Scientist: The target is the YbaK/aminoacyl-tRNA synthetase-associated domain-containing protein from Oceanospirillaceae.

Target sequence: MSIAHNLATYLNDQAIHYQTITHDESHTASDSARSANIPMHNMIKAILLKNGDNYLIALIPADHRLDIHNVNKTLSSHWSIASESELTKVFQDCIPGSIPAVPAAYHLSAIWSSCIADIDRIYMESGDDHALIGMSNRQFMSLIATQTHGDISHSSMSYPPSSAQFDAEDNGAEY

Starting binder: SPVDEVYKEMRKVIKGGFGKEGLEKFMKNFEKKHPKVYKKVEKEYEKVLKNIDPKKVHALLQKALDLLEEEVEKKKQ

This is the structural model for those sequences.
């Protein structure tokens, strides 16, 4: 298994310098970060949103929950979490739970949590359940900096979990 | 390193949404600290300042960083 074709093609076309980090098989961003010994805050997860026929990717640290109300306030819109079937349809070259944090590789727009600008080393899923992508903040910002950003996520470790939802990467995860 | 220091200032411009005030503060400090490199981007900076656009501001700052990185590498031989 190898990293998603759309991801590899896009990163190479943009001359992004990145590293591939192999790890034991995992199904969530939290598990991937743990297997690779990467702090969860440095792991960026992608959450597919929908509004009618339109899609948008929210980018937040893996140790955060998405604040969908602040997304909608920031964008003056009514975005909601897309279904698992919609996610699979959009990211056809990815193993479920391994969605890369590079929306442009899939011709999607993004909204990103402003705190990401303060993270020195960025990691993300690769579309492969045995590999992550690592890059510098400078490389990651070259991909997303001009997209909308805001206060769209909050630390999940600051709140008691109402369920086991510290992993918001898949459609079953809470925000 | 001087490249890392300048990039930390660039992060502030990114987080601020590529506004005019952030750009002007960055370039004032950049001119003070790296005047030779500043001269290489001065004409483009003046053009960008007349019509602020996030993509153009981002490209300008990336160019300034790239040129600084080249200058630092020359000094290392």
């Amino acid at each position: 298994m190898s990293i998603a074709h759309n991801l590899a093609t896009y990163l190479n076309d943009q001359a992004i310098h990145y590293q591939t980090i192999t790890h034991d098989e995992s199904h969530t961003a939290s598990d991937s970060a743990r297997s690779a010994n990467i702090p969860m805050h440095n792991m960026i997860k992608a959450i597919l949103l929908k509004n009618g026929d339109n899609y948008l990717i929210a980018l937040i640290p893996a140790d955060h929950r998405l604040d969908i109300h602040n997304v909608n306030k920031t964008l003056s819109s009514h975005w909601s979490i897309a279904s698992e079937s919609e996610l699979t349809k959009v990211f056809q070259d990815c193993i479920p739970g391994s969605i890369p944090a590079v929306p442009a590789a899939y011709h999607l727009s993004a909204i990103w949590s402003s705190c990401i600008a303060d993270i020195d080393r960025i990691y993300m899923e690769s579309g492969d359940d045995h590999a992550l992508i690592g890059m510098s903040n400078r490389q990651f910002m070259s991909l997303i900096a001009t997209q909308t950003h805001g206060d769209i996520s909050h630390s999940s470790m600051s709140y008691p979990p109402s369920s086991a939802q510290f992993d918001a990467e898949d459609n079953g995860a809470e925000y | 390193s001087p490249v890392d220091e300048v990039y930390k200032e660039m992060r502030k411009v990114i987080k601020g949404g590529f506004g005019k005030e952030g750009l002007e503060k960055f370039m004032k400090n950049f001119e003070k600290k790296h005047p030779k490199v500043y001269k290489k981007v001065e004409k483009e900076y003046e053009k960008v300042l007349k019509n602020i656009d996030p993509k153009k501001v981002h490209a300008l700052l990336q160019k300034a960083l790239d040129l600084l990185e080249e200058e630092v590498e020359k000094k290392k031989q």

Colleague: Every structure and every change in binding here is computed, not measured.

Scientist: The first variant swaps R to M at position 11 and I to V at position 14, in the binder's first helix. R11 forms a salt bridge with the target's D120, hydrogen bonds to the A117 backbone and touches N137. I14 rests against the target's W112, M141 and A145. Does this variant hold on more tightly?

Colleague: Seemingly not; its predicted grip loosens. M11 touches the target's M141 but keeps none of arginine's contacts, while the shorter V14 no longer reaches M141. Either loss could be responsible. The starting design remains the incumbent.

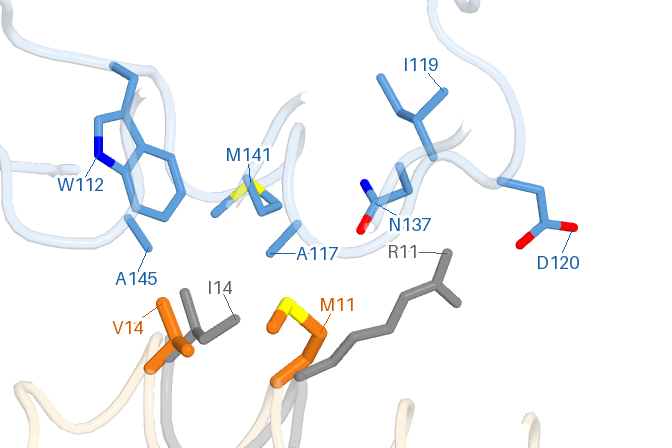
R to M at position 11 and I to V at position 14, near the target's W112, D120 and M141, with old side chains gray, new ones orange and target residues blue. Dashes in these pictures mark polar contacts in a single prediction; the text follows the consensus of the predictions, so the two can differ.

Scientist: In the binder's fourth helix, L65 lies against the target's R138. With L to V at position 65, is binding tighter or looser?

Colleague: Much looser, in the prediction. V65 still touches R138, though the binder's K15 loses contact with the target's S114. Leucine's extra reach may cover the arginine's hydrocarbon stem better, and valine is less comfortable in a helix.

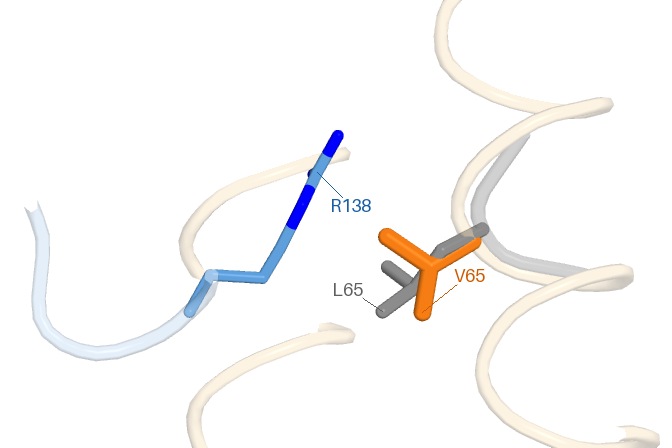
L to V at position 65, beside the target's R138.

Scientist: Y7, in the binder's first helix, nestles against the target's N137 and R138, hydrogen bonding to N137 and the R138 backbone. Would Y to F at position 7 give a firmer hold?

Colleague: No, the computed hold is far weaker, and the binder cannot be placed reliably. Phenylalanine lacks only the hydroxyl, which suggests that tyrosine's hydrogen bonds help anchor the interface.

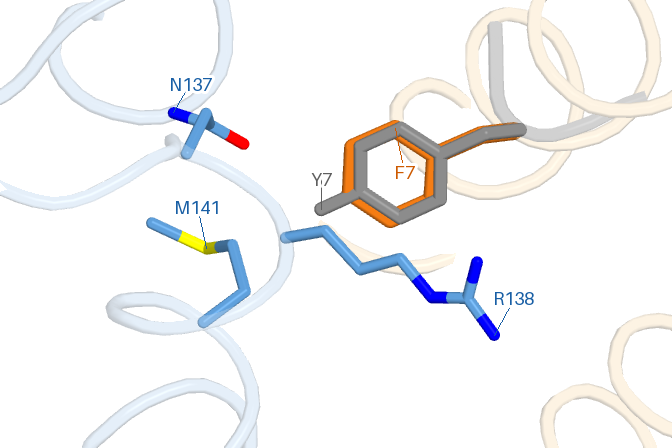
Y to F at position 7, with the target's N137, R138 and M141.

Scientist: Take L to P at position 65 with E to R at position 69. The binder's L65 leans on the target's R138, and E69, one turn along, forms a salt bridge with it. Is that an upgrade?

Colleague: No, a large predicted downgrade, with no trustworthy binding arrangement. Proline tends to break helices, and arginine would turn an attraction to R138 into a repulsion. The pair doesn't show which matters more.

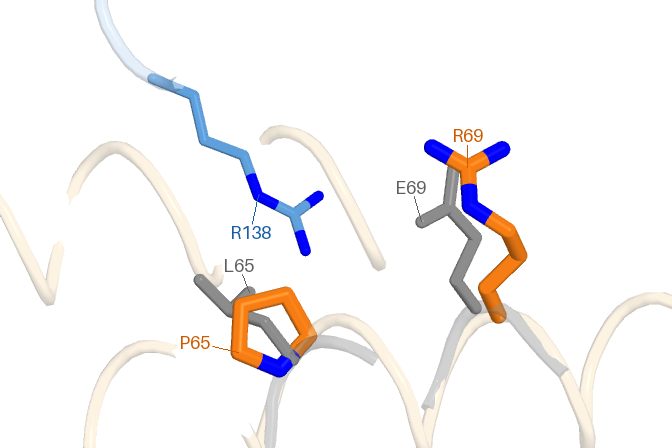
L to P at position 65 and E to R at position 69, laid onto the earlier design's pose near the target's R138.

Scientist: The binder's F18, in a loop, contacts the target's A145 and T146, while Q62, in the fourth helix, only grazes the target's R138. What's the verdict on F to W at position 18 with Q to Y at position 62?

Colleague: Unfavorable: weaker predicted binding. W18 hydrogen bonds to the A145 backbone but leaves T146, and Y62 bonds to the target's backbone at R138 and S142. Meanwhile the binder's R11, K15 and H58 each lose a contact. The larger rings may nudge the binder out of place, at a cost the new bonds don't repay.

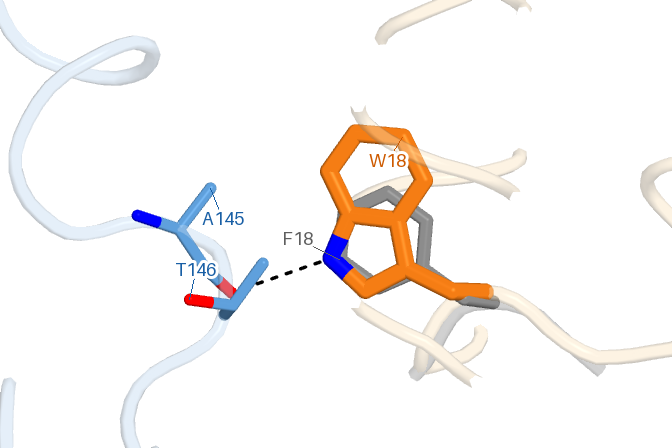
F to W at position 18, beside the target's A145 and T146.

Scientist: G17, in the same binder loop, just brushes the target's H149. Does G to N at position 17 tighten the grip?

Colleague: Seemingly not; the modelled grip stays similar. N17 lies against H149 and hydrogen bonds to it, but the binder's R11 loses its bond to the target's A117, and K15 parts from the target's S114. Gains and losses may cancel, and the swap isn't kept.

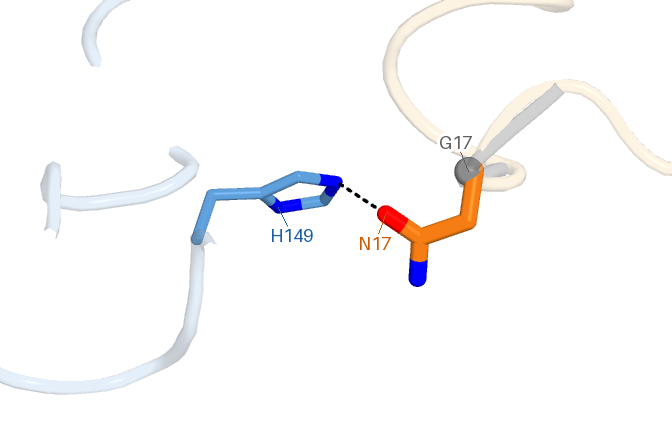
G to N at position 17, beside the target's H149.

Scientist: Back to the binder's Y7, with its ring and hydrogen bonds at the target's N137 and R138. Does Y to N at position 7 bind more tightly or more loosely?

Colleague: Far more loosely, by the prediction. N7 scarcely reaches R138, and the bonds are gone. Asparagine is polar but probably too short. Together with the phenylalanine result, this suggests the site needs both reach and a hydrogen-bonding tip.

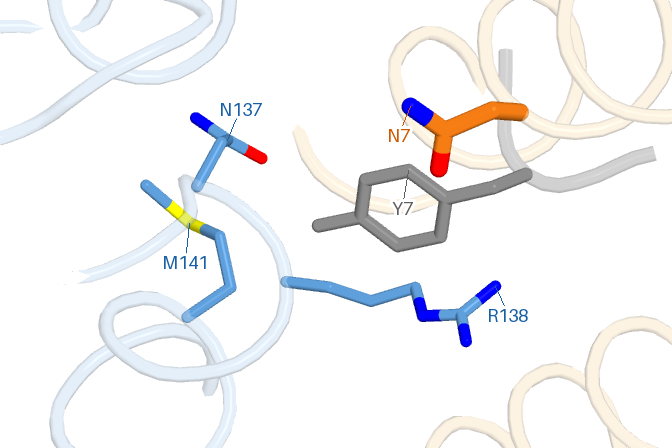
Y to N at position 7, with the target's N137, R138 and M141.

Scientist: With L to A at position 65, replacing the binder's leucine against the target's R138, would the hold be firmer?

Colleague: No, it is expected to be much weaker, and no dependable pose emerges. Alanine suits helices well, so the likely problem is the lost hydrophobic bulk against R138.

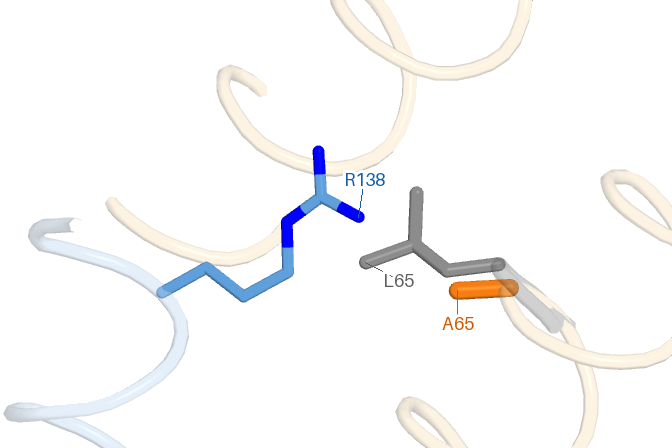
L to A at position 65, beside the target's R138.

Scientist: The binder's I14 sits on the target's W112, M141 and A145. Is I to W at position 14 an upgrade?

Colleague: No, a steep computed downgrade, leaving the binder's position uncertain. The patch is hydrophobic, but tryptophan is probably too large for the space isoleucine fills.

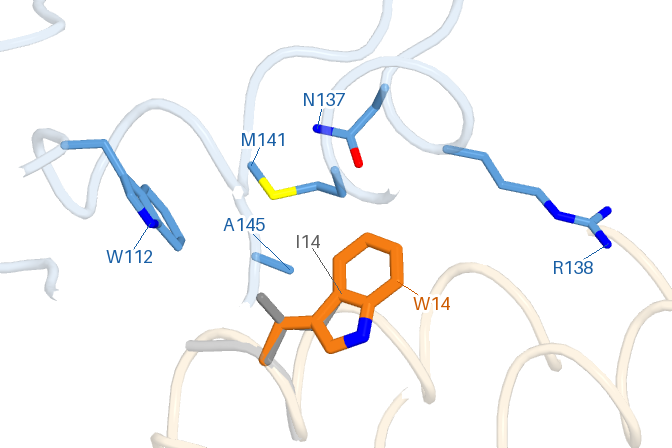
I to W at position 14, laid onto the earlier design's pose near the target's W112, M141 and A145.

Scientist: H58, in the binder's fourth helix, touches the target's A145 and T146. What's the verdict on H to F at position 58?

Colleague: Favorable: stronger predicted binding. F58 keeps both contacts and extends to the target's M141 and S142. Histidine makes no hydrogen bond to the target here, so a larger, nonpolar ring plausibly buries more surface while giving up little. This variant becomes the incumbent.

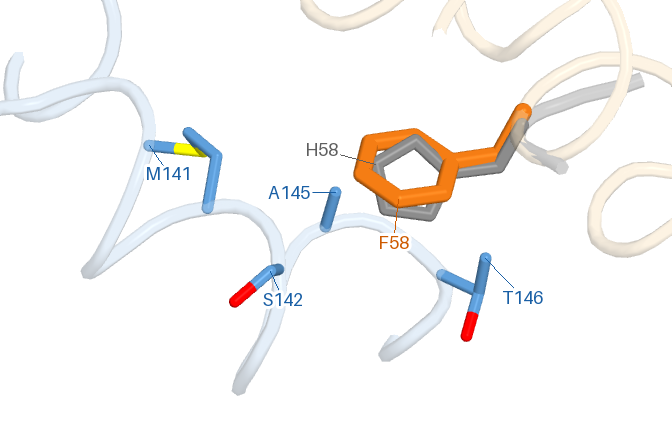
H to F at position 58, with the target's M141, S142, A145 and T146.

Scientist: In this incumbent, I14 still meets the target's W112, M141 and A145, and its backbone hydrogen bonds to the target's H149. Does I to K at position 14 hold on more tightly?

Colleague: Seemingly not; the predicted grip loosens sharply, and no convincing complex forms. Lysine would bring a charge into a hydrophobic patch, where giving up its surrounding water is probably costly.

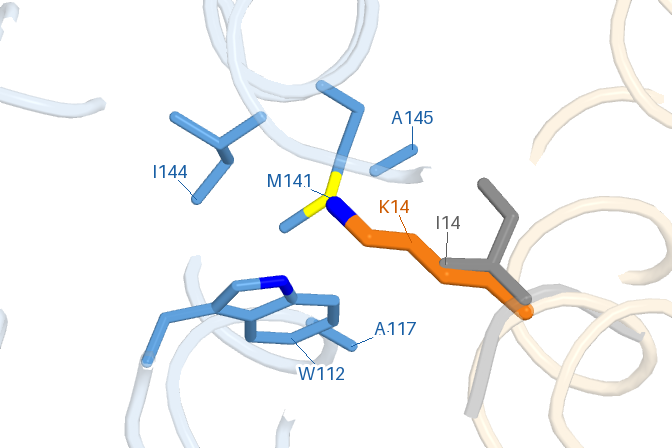
I to K at position 14, laid onto the earlier design's pose near the target's W112, M141 and A145.

Scientist: The binder's D53, in a loop, has no lasting contact with the target. Is binding tighter or looser with D to T at position 53?

Colleague: Neither; it is predicted to bind about as well. T53 also stays clear of the target, which likely explains the indifference. The incumbent stands.

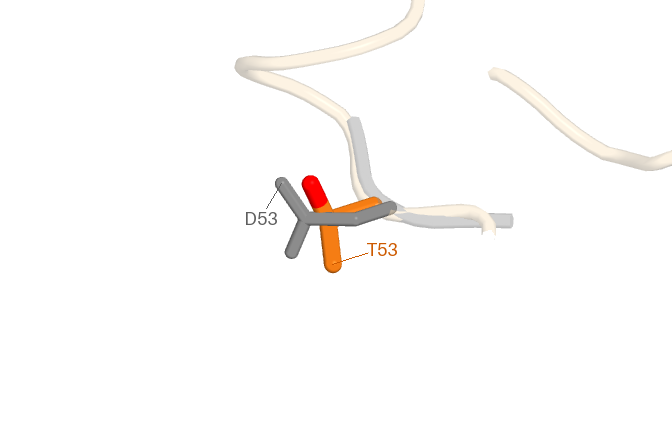
D to T at position 53, with no target residue close enough to be drawn.

Scientist: The binder's R11 pairs with the target's D120, bonds to the A117 backbone and touches N137. Would R to F at position 11 give a firmer hold?

Colleague: No, a far weaker one in the prediction, with no reliable placement. Like methionine earlier, phenylalanine offers neither a positive charge nor a hydrogen-bond donor, and this polar corner seems to call for them.

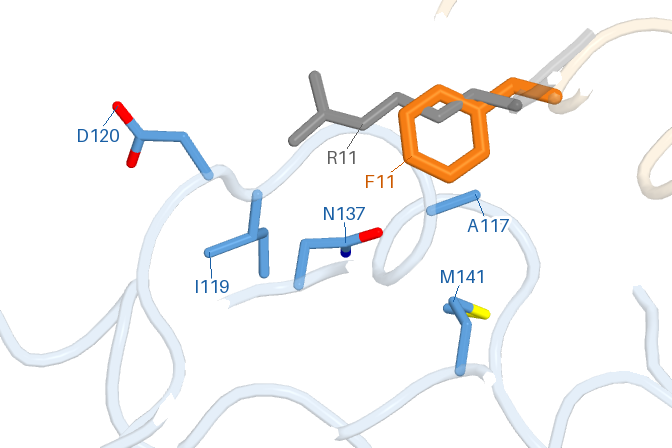
R to F at position 11, with the target's A117, D120 and N137.

Scientist: Consider F to Y at position 18 with E to K at position 42. The binder's F18 rests on the target's A145 and T146, while E42, in its third helix, makes no steady contact. Is that an upgrade?

Colleague: No, a modelled downgrade. Y18 hydrogen bonds to the A145 backbone but gives up the close fit against both residues, and K42 stays off the target. As with tryptophan, the bond may be a poor trade for nonpolar contact, though neither swap at position 18 comes alone.

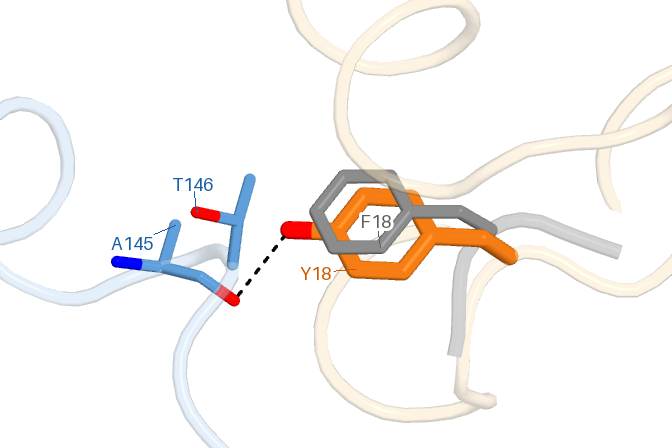
F to Y at position 18, beside the target's A145 and T146.

Scientist: What's the verdict on P to A at position 2 with Y to E at position 7? The binder's P2 has no regular target contact, and Y7 has its ring and hydrogen bonds at the target's N137 and R138.

Colleague: Unfavorable: weaker computed binding. A2 makes no steady contact either. E7 touches R138 without forming a salt bridge or keeping tyrosine's bonds, and the binder's F58 slips off the target's T146. Losing those bonds is the likelier cause, though the swaps aren't separated.

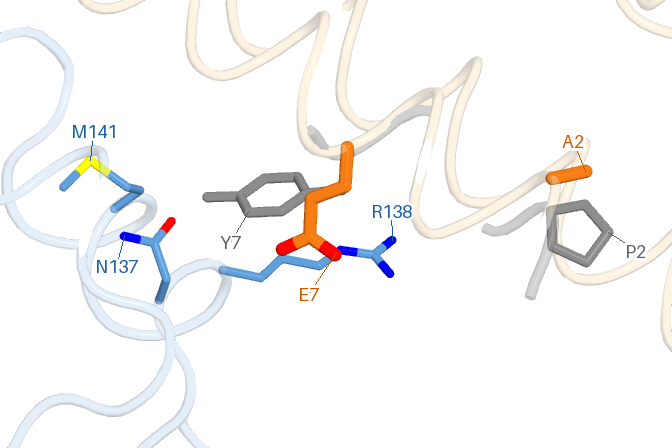
P to A at position 2 and Y to E at position 7, with the target's N137, R138 and M141.

Scientist: Now E to K at position 31 with P to K at position 54. E31, in the binder's second helix, has no stable contact, and P54, at the start of the fourth, touches the target's T146. Does this variant hold on more tightly?

Colleague: Seemingly yes; its predicted grip tightens, and it becomes the incumbent with both swaps. K31 stays off the target and K54 touches T146 as proline does, so the contacts don't explain the gain. Added positive charge or a change in the helix might contribute, but neither swap can take the credit alone.

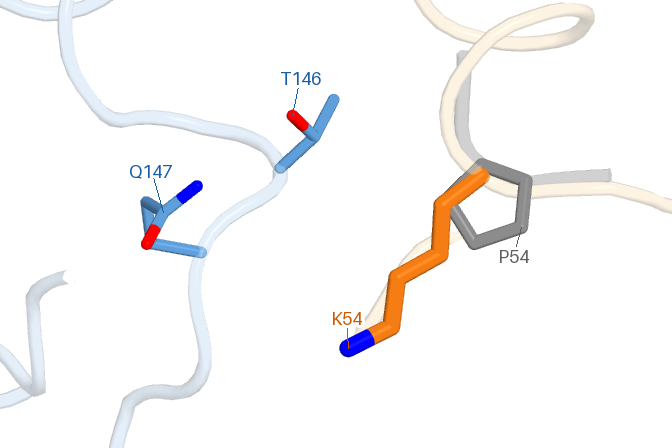
P to K at position 54, beside the target's T146 and Q147.

Scientist: The binder's neighboring K55 also lies against the target's T146. With K to T at position 55, is binding tighter or looser?

Colleague: Neither; the prediction is about the same. T55 only skims T146, so lysine's contact probably contributes little. The swap isn't kept.

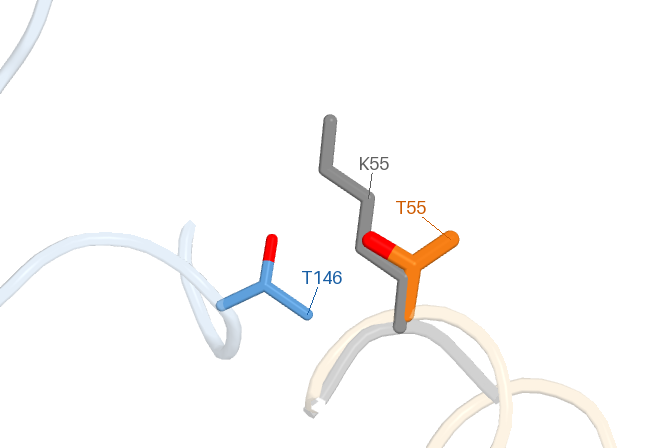
K to T at position 55, beside the target's T146.

Scientist: Which design comes out best overall?

Colleague: The one carrying H to F at position 58, E to K at position 31 and P to K at position 54. It is predicted to bind far better than the start, with a confidently modelled interface.

Final binder: SPVDEVYKEMRKVIKGGFGKEGLEKFMKNFKKKHPKVYKKVEKEYEKVLKNIDKKKVFALLQKALDLLEEEVEKKKQ

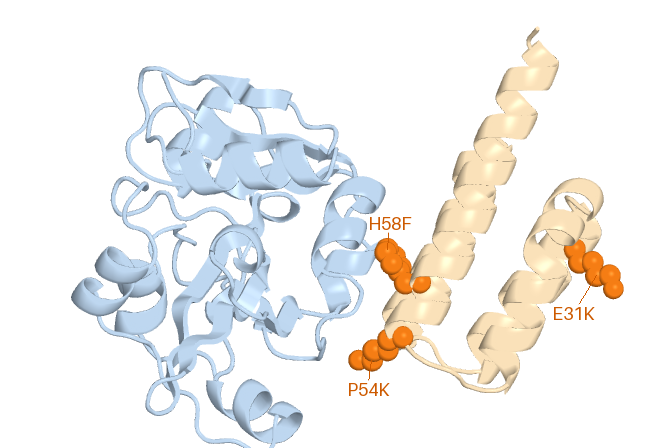
The whole final complex, with the target pale blue, the binder pale orange and the side chains that differ from the start as orange spheres.

Scientist: So what does this target want from a binder?

Colleague: The predictions favor a hydrophobic center with polar anchors around it. On the binder, I14 suits the target's W112, M141 and A145, while F18 and F58 cover A145 and T146. Y7 supplies a ring and hydroxyl to the target's N137 and R138, and R11 supplies a positive charge to the target's D120. The binder's L65 lies along R138, with D66 and E69 providing salt bridges. The binder's K15 pairs with the target's D118, although neither it nor D66 is tested. Positions 17, 53 and 55 tolerate the swaps tried, and the lysines at 31 and 54 are favored as a pair.

The predictions argue against a large ring or a charge at position 14, a smaller residue at 65, and losing the polar anchors at 7 and 11. They also caution against gaining a hydrogen bond at the expense of a close nonpolar fit.